# A nanobody against the helical surface of GlcG

The surface of GlcG that this nanobody covered was built from helices and the loops beside them. On this alphaproteobacterial protein, an alanine-rich helical stretch lay near two loop phenylalanines, with an arginine, a histidine and an aspartate adding polar character.

The target sequence: MVALATATQIAQTAFTEGEKHGVTVMSVVVTDAGGHIRLAMRSDSQGIFGVDTATGKARTALGFNRTSLHLSKIFTDPCAVAAITAATGGAFVPLGGGVVVQQDGVTVGAAAVSGGLPDVDEAIIVAAVEAAGLTVLR

The starting nanobody: EVQLVESGGGLVQPGRSLTLSCAASGFNSGYSIDGWYRQAPGKQRELVAAIFQRFTYYADSVKGRFTISRDNAKNSIYLQMNSLRPEDTALYYCARFIFHEDKLIPVWGQGTQVTVSS

Backbone model:
């Protein structure tokens, strides 16, 4: 289970990493292993759906044990996407930027960025998680 | 090999009921997204109902009248259609999308015709 102090470090590092990629308007969400929000941070100027999108990416990654970027390349059939998105009430967000967070091979939570392009969002959150001494389930 | 076979379609009068069945054979994964879709002549195929684990969805046009269910023991998916209307006339397809080994495997049935008319 990711502690609040570690989640805070991940989120702060993610904003620093975002600057390196030119992504200064974003949200960062860190969840526990059950997908419940431990921490959410949103840039002052980002719209109100940034946290919702990041939360969805994190939970989607956790629900399938894959990065949300990887899932975005698998879930391409419009009928399948419509069915699962509808059935989950919009909780399914297969867009890059969400990852499963592990410590010593054990899932301790999930984390996500929403603000830039999908590969950039993933790169930001991967770097932030790894800087905290944790690993990303790839 | 996974196959889906629909049955239970037919010609019925408005206000009546039908139960569509979708028998699945082959690969039996508990990790699938199941749905019923319909296509009327000249229209695009539309999602009617979906089931994923304990979650269900219904299109607004059928909500309150149709019920999707799944019987895992019989490996079957059902669509109970009550208070049928002429607008429900369509070819109905059962679909199963199986997430397995980093792939999403789509399986479609051949379809069963439902015609609602006097």
């Amino acid at each position: 289970m990711v502690a609040l102090a570690t989640a805070t470090q991940i989120a702060q590092t993610a904003f620093t990493e975002g600057e390196k990629h030119g992504v200064t308007v974003m949200s960062v969400v860190v969840t526990d292993a059950g997908g419940h929000i431990r921490l959410a941070m949103r840039s002052d100027s980002q719209g109100i759906f940034g946290v919702d999108t990041a939360t969805g990416k994190a939970r989607t990654a956790l629900g399938f044990n894959r990065t949300s970027l990887h899932l975005s390349k698998i879930f391409t059939d419009p009928c399948a996407v419509a069915a699962i998105t509808a059935a989950t009430g919009g909780a399914f967000v297969p867009l890059g930027g969400g990852v499963v967070v592990q410590q010593d091979g054990v899932t301790v939570g999930a984390a996500a960025v929403s603000g830039g392009l999908p590969d950039v969002d993933e790169a930001i959150i991967v770097a932030a998680v790894e800087a905290a001494g944790l690993t990303v389930l790839r | 090999e996974v196959q889906l076979v629909e049955s239970g379609g037919g010609l019925v009068q408005p206000g009546r009921s039908l139960t569509l069945s979708c028998a699945a054979s082959g690969f039996n994964s508990g990790y699938s997204i199941d749905g019923w879709y319909r296509q009327a002549p000249g229209k695009q195929r539309e999602l009617v109902a979906a089931i994923f684990q304990r979650f269900t969805y219904y299109a607004d046009s059928v909500k309150g009248r149709f019920t999707i269910s799944r019987d895992n023991a019989k490996n079957s998916i059902y669509l109970q259609m009550n208070s049928l209307r002429p607008e429900d006339t369509a070819l109905y397809y059962c679909a199963r999308f199986i997430f397995h080994e980093d792939k999403l495997i789509p399986v479609w049935g051949q379809g069963t015709q439902v015609t609602v008319s006097s």

All structures and outcomes here were computed, by predicting each complex and scoring its interface, and none was measured. Each design made one swap in the incumbent, the best nanobody so far.

## The CDR3 and CDR2 loops

The first design carried F99V in the nanobody's CDR3, and it was inferior to the start by the score. Neither the phenylalanine version nor the smaller valine version could be placed reliably on GlcG, so there were no contacts to explain the difference.

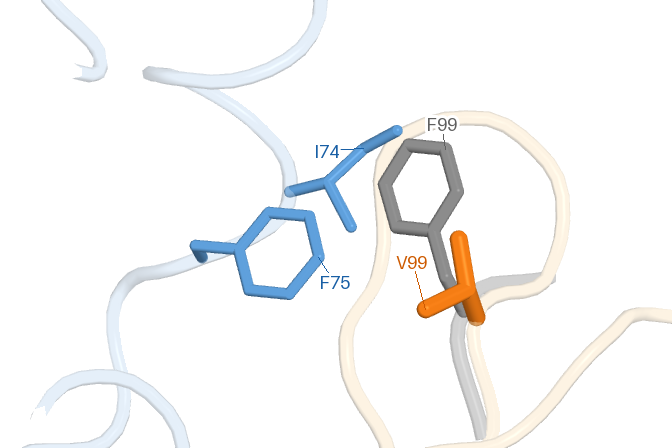
F99V near target I74 and F75, with the old binder laid onto the new pose, the old side chain gray, the new one orange and target residues blue. These views use one predicted model apiece and draw its polar contacts as dashes; the description keeps to bonds found in a majority of the models.

With F55L in CDR2, predicted binding was stronger, and this design became the incumbent. The nanobody now had a defined position, with the leucine resting against target A87 and T88. A compact aliphatic side chain may have fitted those small helical residues more easily than a rigid ring.

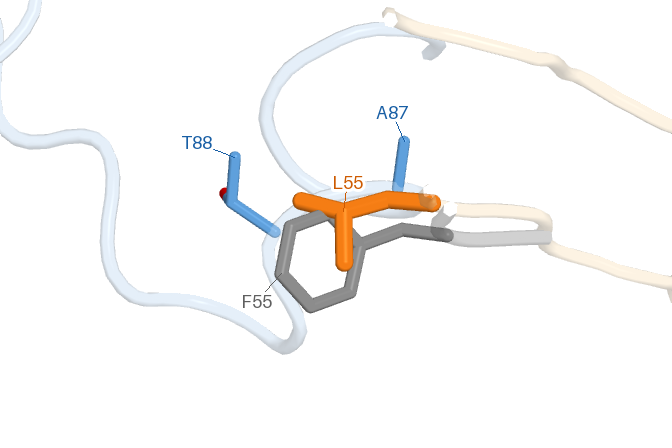
F55L beside target A87 and T88.

The swap F97Y in CDR3 decreased predicted affinity. Phenylalanine had lain against target C79 and A80. Tyrosine kept both contacts and also reached target D77, forming a hydrogen bond. The added bond brought no net benefit, perhaps because stripping water from a hydroxyl and a carboxylate cost more than pairing them returned.

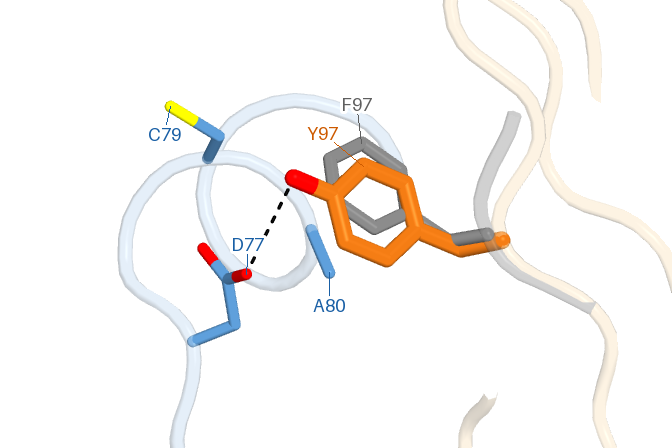
F97Y with target D77, C79 and A80.

## The alanine-rich helix and the polar patch

In CDR1, I33Q made predicted binding far weaker. The isoleucine had sat on target A83 and I84, whereas the glutamine design had no dependable placement. That nonpolar stretch probably offered an amide few hydrogen-bonding partners.

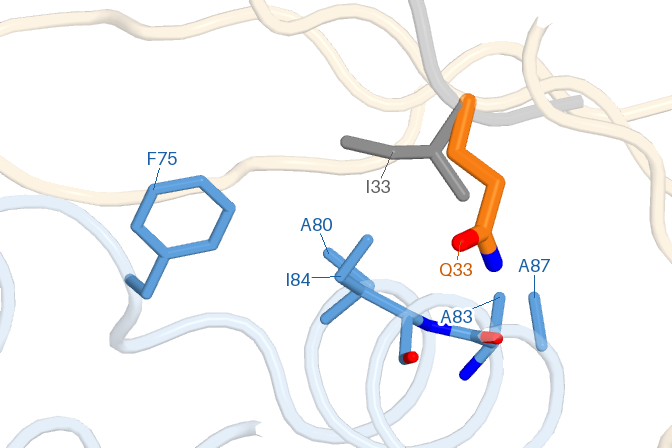
I33Q laid onto the earlier pose, near target F75, A83 and I84.

D102N, in CDR3, was far inferior by the score. The aspartate had touched target R66 and H70 and formed a salt bridge with the arginine. Asparagine kept nearly the same shape without the charge, and the binding geometry became uncertain, suggesting that the charge mattered in this incumbent.

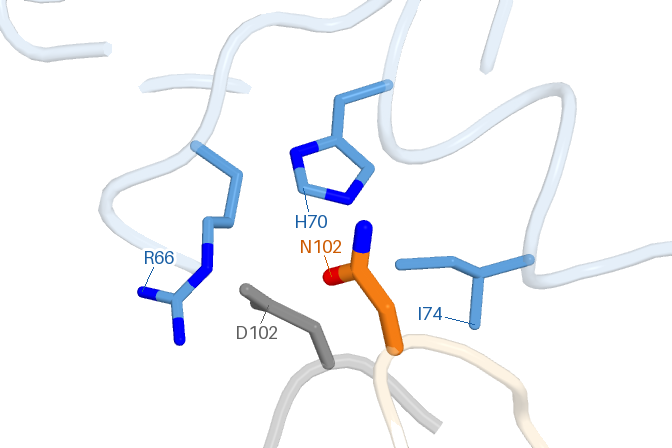
D102N laid onto the earlier pose, with target R66, H70 and I74.

When CDR2 received Y57M, predicted affinity decreased sharply. Tyrosine had covered target A86, and with methionine the complex could no longer be modelled with confidence. A broad, stiff ring may have suited that small side chain better than a flexible chain did.

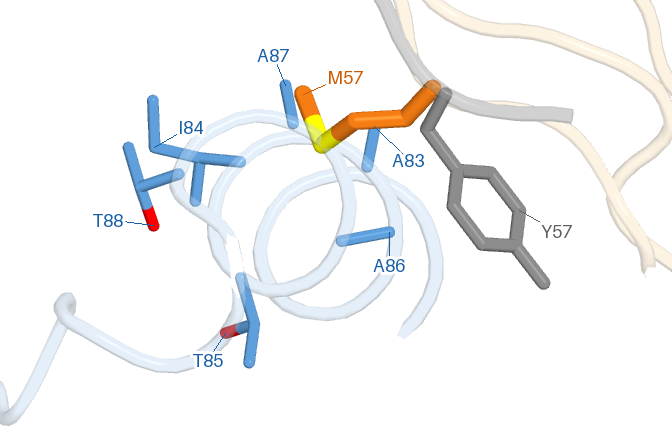
Y57M laid onto the earlier pose, along target A83 to T88.

## Around the target's loops

Next came P106S in CDR3, which was superior by the score and was carried forward. Proline had only grazed target D77, while serine formed a hydrogen bond with it. Elsewhere, nanobody Y31 gained contact with target F64, and nanobody D102 gained a hydrogen bond to target H70. The benefit could have come from the serine's own bond, from a loop freed of proline's constraint, or from both.

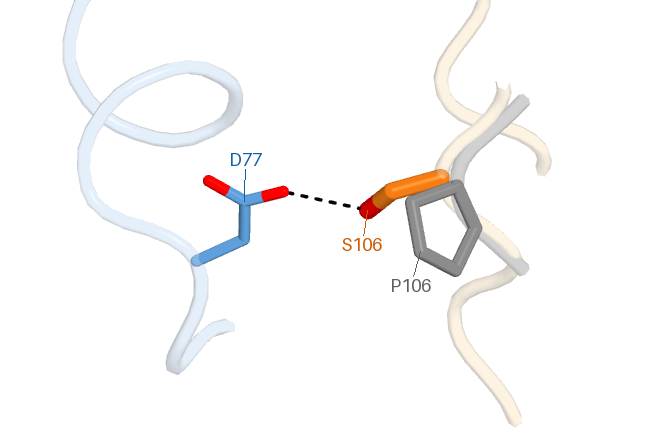
P106S next to target D77.

F99W enlarged a CDR3 ring, and predicted binding was weaker. Phenylalanine had nestled among target F64, L71, I74 and F75. Tryptophan retained only F75, and nanobody Y31 lost its contact with target F64. The larger ring apparently could not settle as well into this hydrophobic cluster.

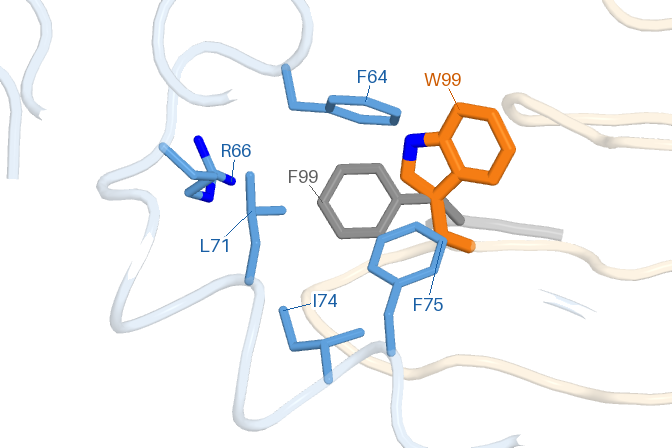
F99W among target F64, R66, L71, I74 and F75.

Y31H in CDR1 left predicted affinity essentially unchanged. Tyrosine had leaned on target F64, while histidine made no consistent contact, so that interaction seemed to contribute little. The incumbent kept its tyrosine.

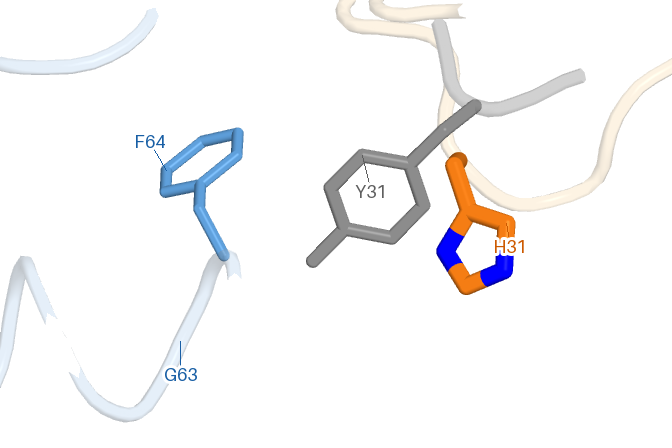
Y31H near target G63 and F64.

The CDR3 swap D102L was inferior by the score. Leucine still touched target R66, but it gave up the aspartate's salt bridge there, along with the packing and hydrogen bond at target H70. A hydrocarbon side chain could make neither polar interaction, which plausibly explained the loss.

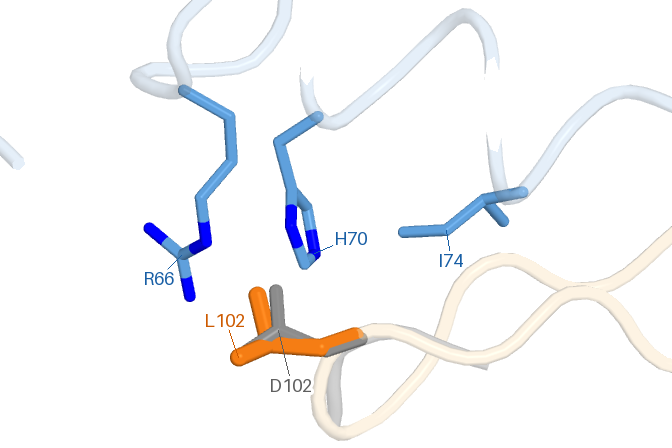
D102L with target R66, H70 and I74.

At the same position, D102M also weakened predicted binding. Methionine lay against target R66, H70 and I74, and nanobody F97 gained contact with target A83, but the salt bridge and hydrogen bond were gone. Wider packing apparently did not compensate. All three replacements of this aspartate removed its charge, and the contacts did not explain why asparagine suffered most.

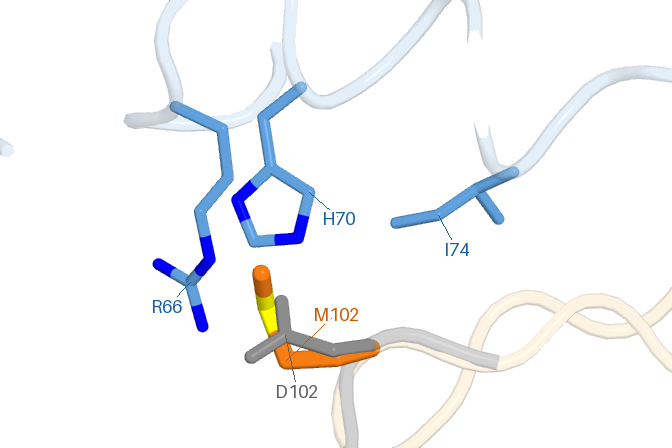
D102M with target R66, H70 and I74.

F99V was then made in the incumbent carrying L55 and S106, and predicted affinity increased, making this the new incumbent. Valine kept target F64 and F75, let go of L71 and I74, and picked up R66. Nanobody I33 now reached target F64 and F75, and nanobody F97 reached target A83. Meanwhile, nanobody L55 lost target A87, and nanobody D102 lost its salt bridge to target R66.

The smaller side chain may have let its neighbours settle closer, outweighing those losses. The same swap had been unfavorable in the starting nanobody, so its value depended on the surrounding sequence.

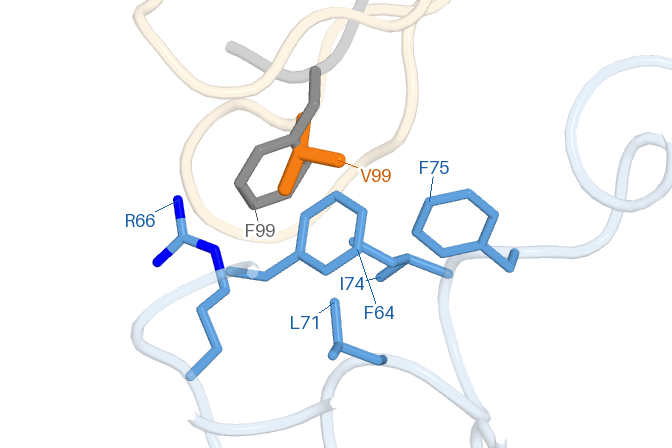
F99V among target F64, R66, L71, I74 and F75.

## Along the helices

A50Q, in CDR2, was far inferior by the score. Nanobody A50 had met target A83, one alanine against another, and the glutamine design found no reliable position. Such a close approach probably left little room for a longer, polar side chain.

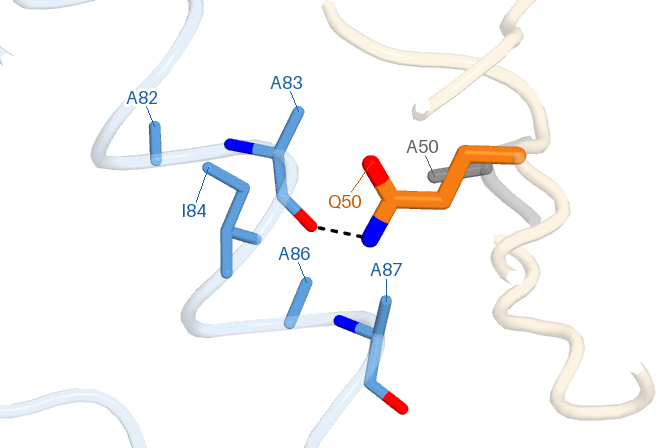
A50Q facing target A82, A83, I84, A86 and A87.

With A50F, predicted binding was again much weaker. In place of the alanine's contact with target A83, there was no trustworthy arrangement at all. Because a nonpolar replacement had also fared badly, size looked a likelier cause than polarity alone.

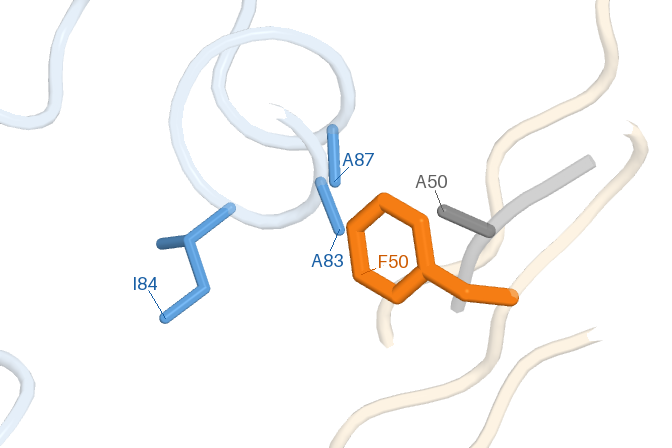
A50F facing target A83, I84 and A87.

Back in CDR3, F97V greatly decreased predicted affinity. The ring had spanned target C79, A80 and A83, and with valine the nanobody's placement became uncertain. Valine was probably too short to cover that stretch. Taken with the tyrosine design, this suggested a preference for a large ring without a polar tip.

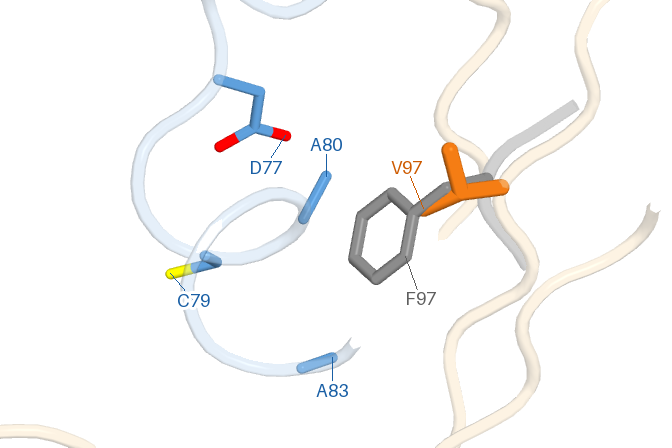
F97V with target D77, C79, A80 and A83.

K103F, also in CDR3, was about level with the incumbent by the score and was not kept. Lysine and phenylalanine each merely brushed target I74. Extra hydrophobic surface seemed to achieve little where the side chain hardly met the target.

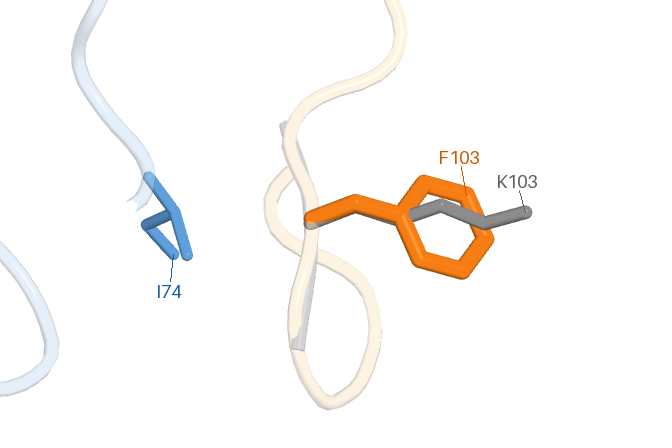
K103F near target I74.

For A50R in CDR2, predicted binding was far weaker. Alanine's fit against target A83 again gave way to a poorly defined complex. Arginine brought both length and charge to a nonpolar spot, consistent with the crowding inferred for glutamine and phenylalanine.

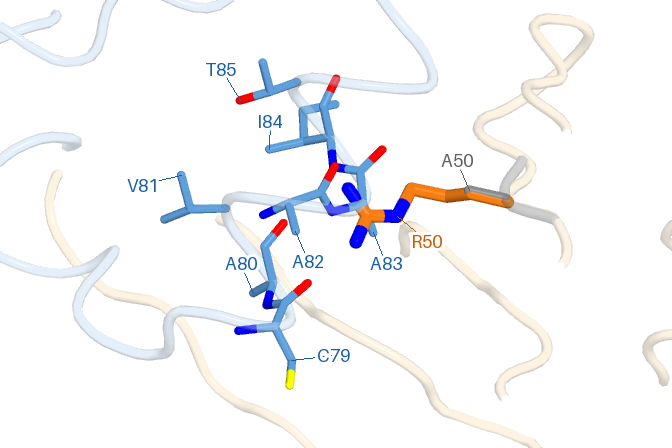
A50R laid onto the earlier pose, along target C79 to T85.

The CDR2 swap T56R left predicted affinity about the same, and the incumbent stayed. Both threonine and arginine only skimmed target A87. Nanobody L55 regained its contact with that alanine, without an evident benefit. Position 56 presumably had room for the long, charged side chain that position 50 could not accommodate.

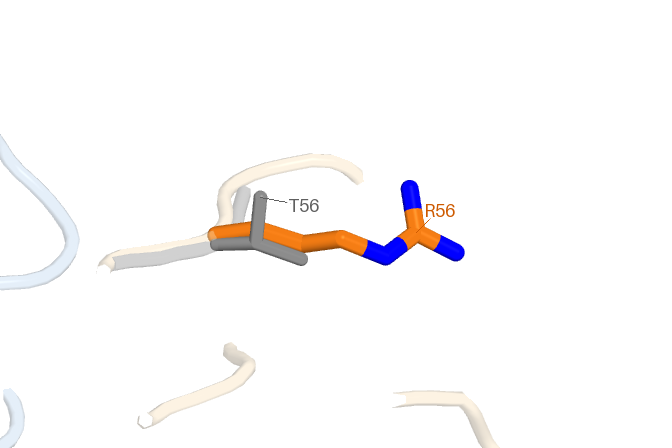
T56R, with no target residue close enough to be drawn.

## The interface as a whole

The best design combined F55L, P106S and F99V. It was far superior to the start by the score, and its interface was predicted with confidence.

Its sequence: EVQLVESGGGLVQPGRSLTLSCAASGFNSGYSIDGWYRQAPGKQRELVAAIFQRLTYYADSVKGRFTISRDNAKNSIYLQMNSLRPEDTALYYCARFIVHEDKLISVWGQGTQVTVSS

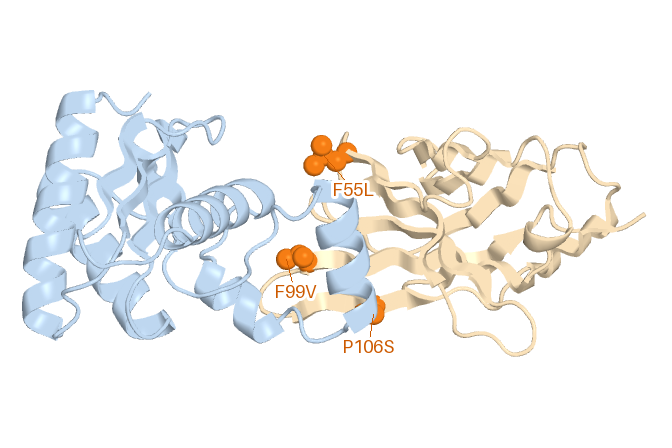
The whole final complex, with GlcG pale blue, the nanobody pale orange and the side chains changed by F55L, F99V and P106S as orange spheres.

The predictions favored a closely fitted, mostly nonpolar cover over the target helix from C79 to T88. On the nanobody, that meant a hydrophobic isoleucine at 33, a tiny alanine at 50, leucine at 55, tyrosine at 57 and phenylalanine at 97. Nanobody F52 also touched target F64 and I84, while framework Y37 and W108 met target C79, with Y37 hydrogen-bonding to its backbone. Those three positions were never varied.

Against target F64 and F75, the predictions preferred a compact valine at nanobody position 99, once L55 and S106 were present. At the polar sites, they favored a small hydrogen-bonding serine at 106 for target D77 and aspartate at 102 beside target H70, although the best design lacked that aspartate's earlier salt bridge. Nanobody positions 31, 56 and 103 each tolerated the one swap tried.

For stronger predicted binding, the nanobody changes to avoid were bulk at 50, tryptophan at 99, a polar amide at 33, a hydroxyl on the ring at 97, loss of the rings at 57 or 97, and neutral replacements at 102.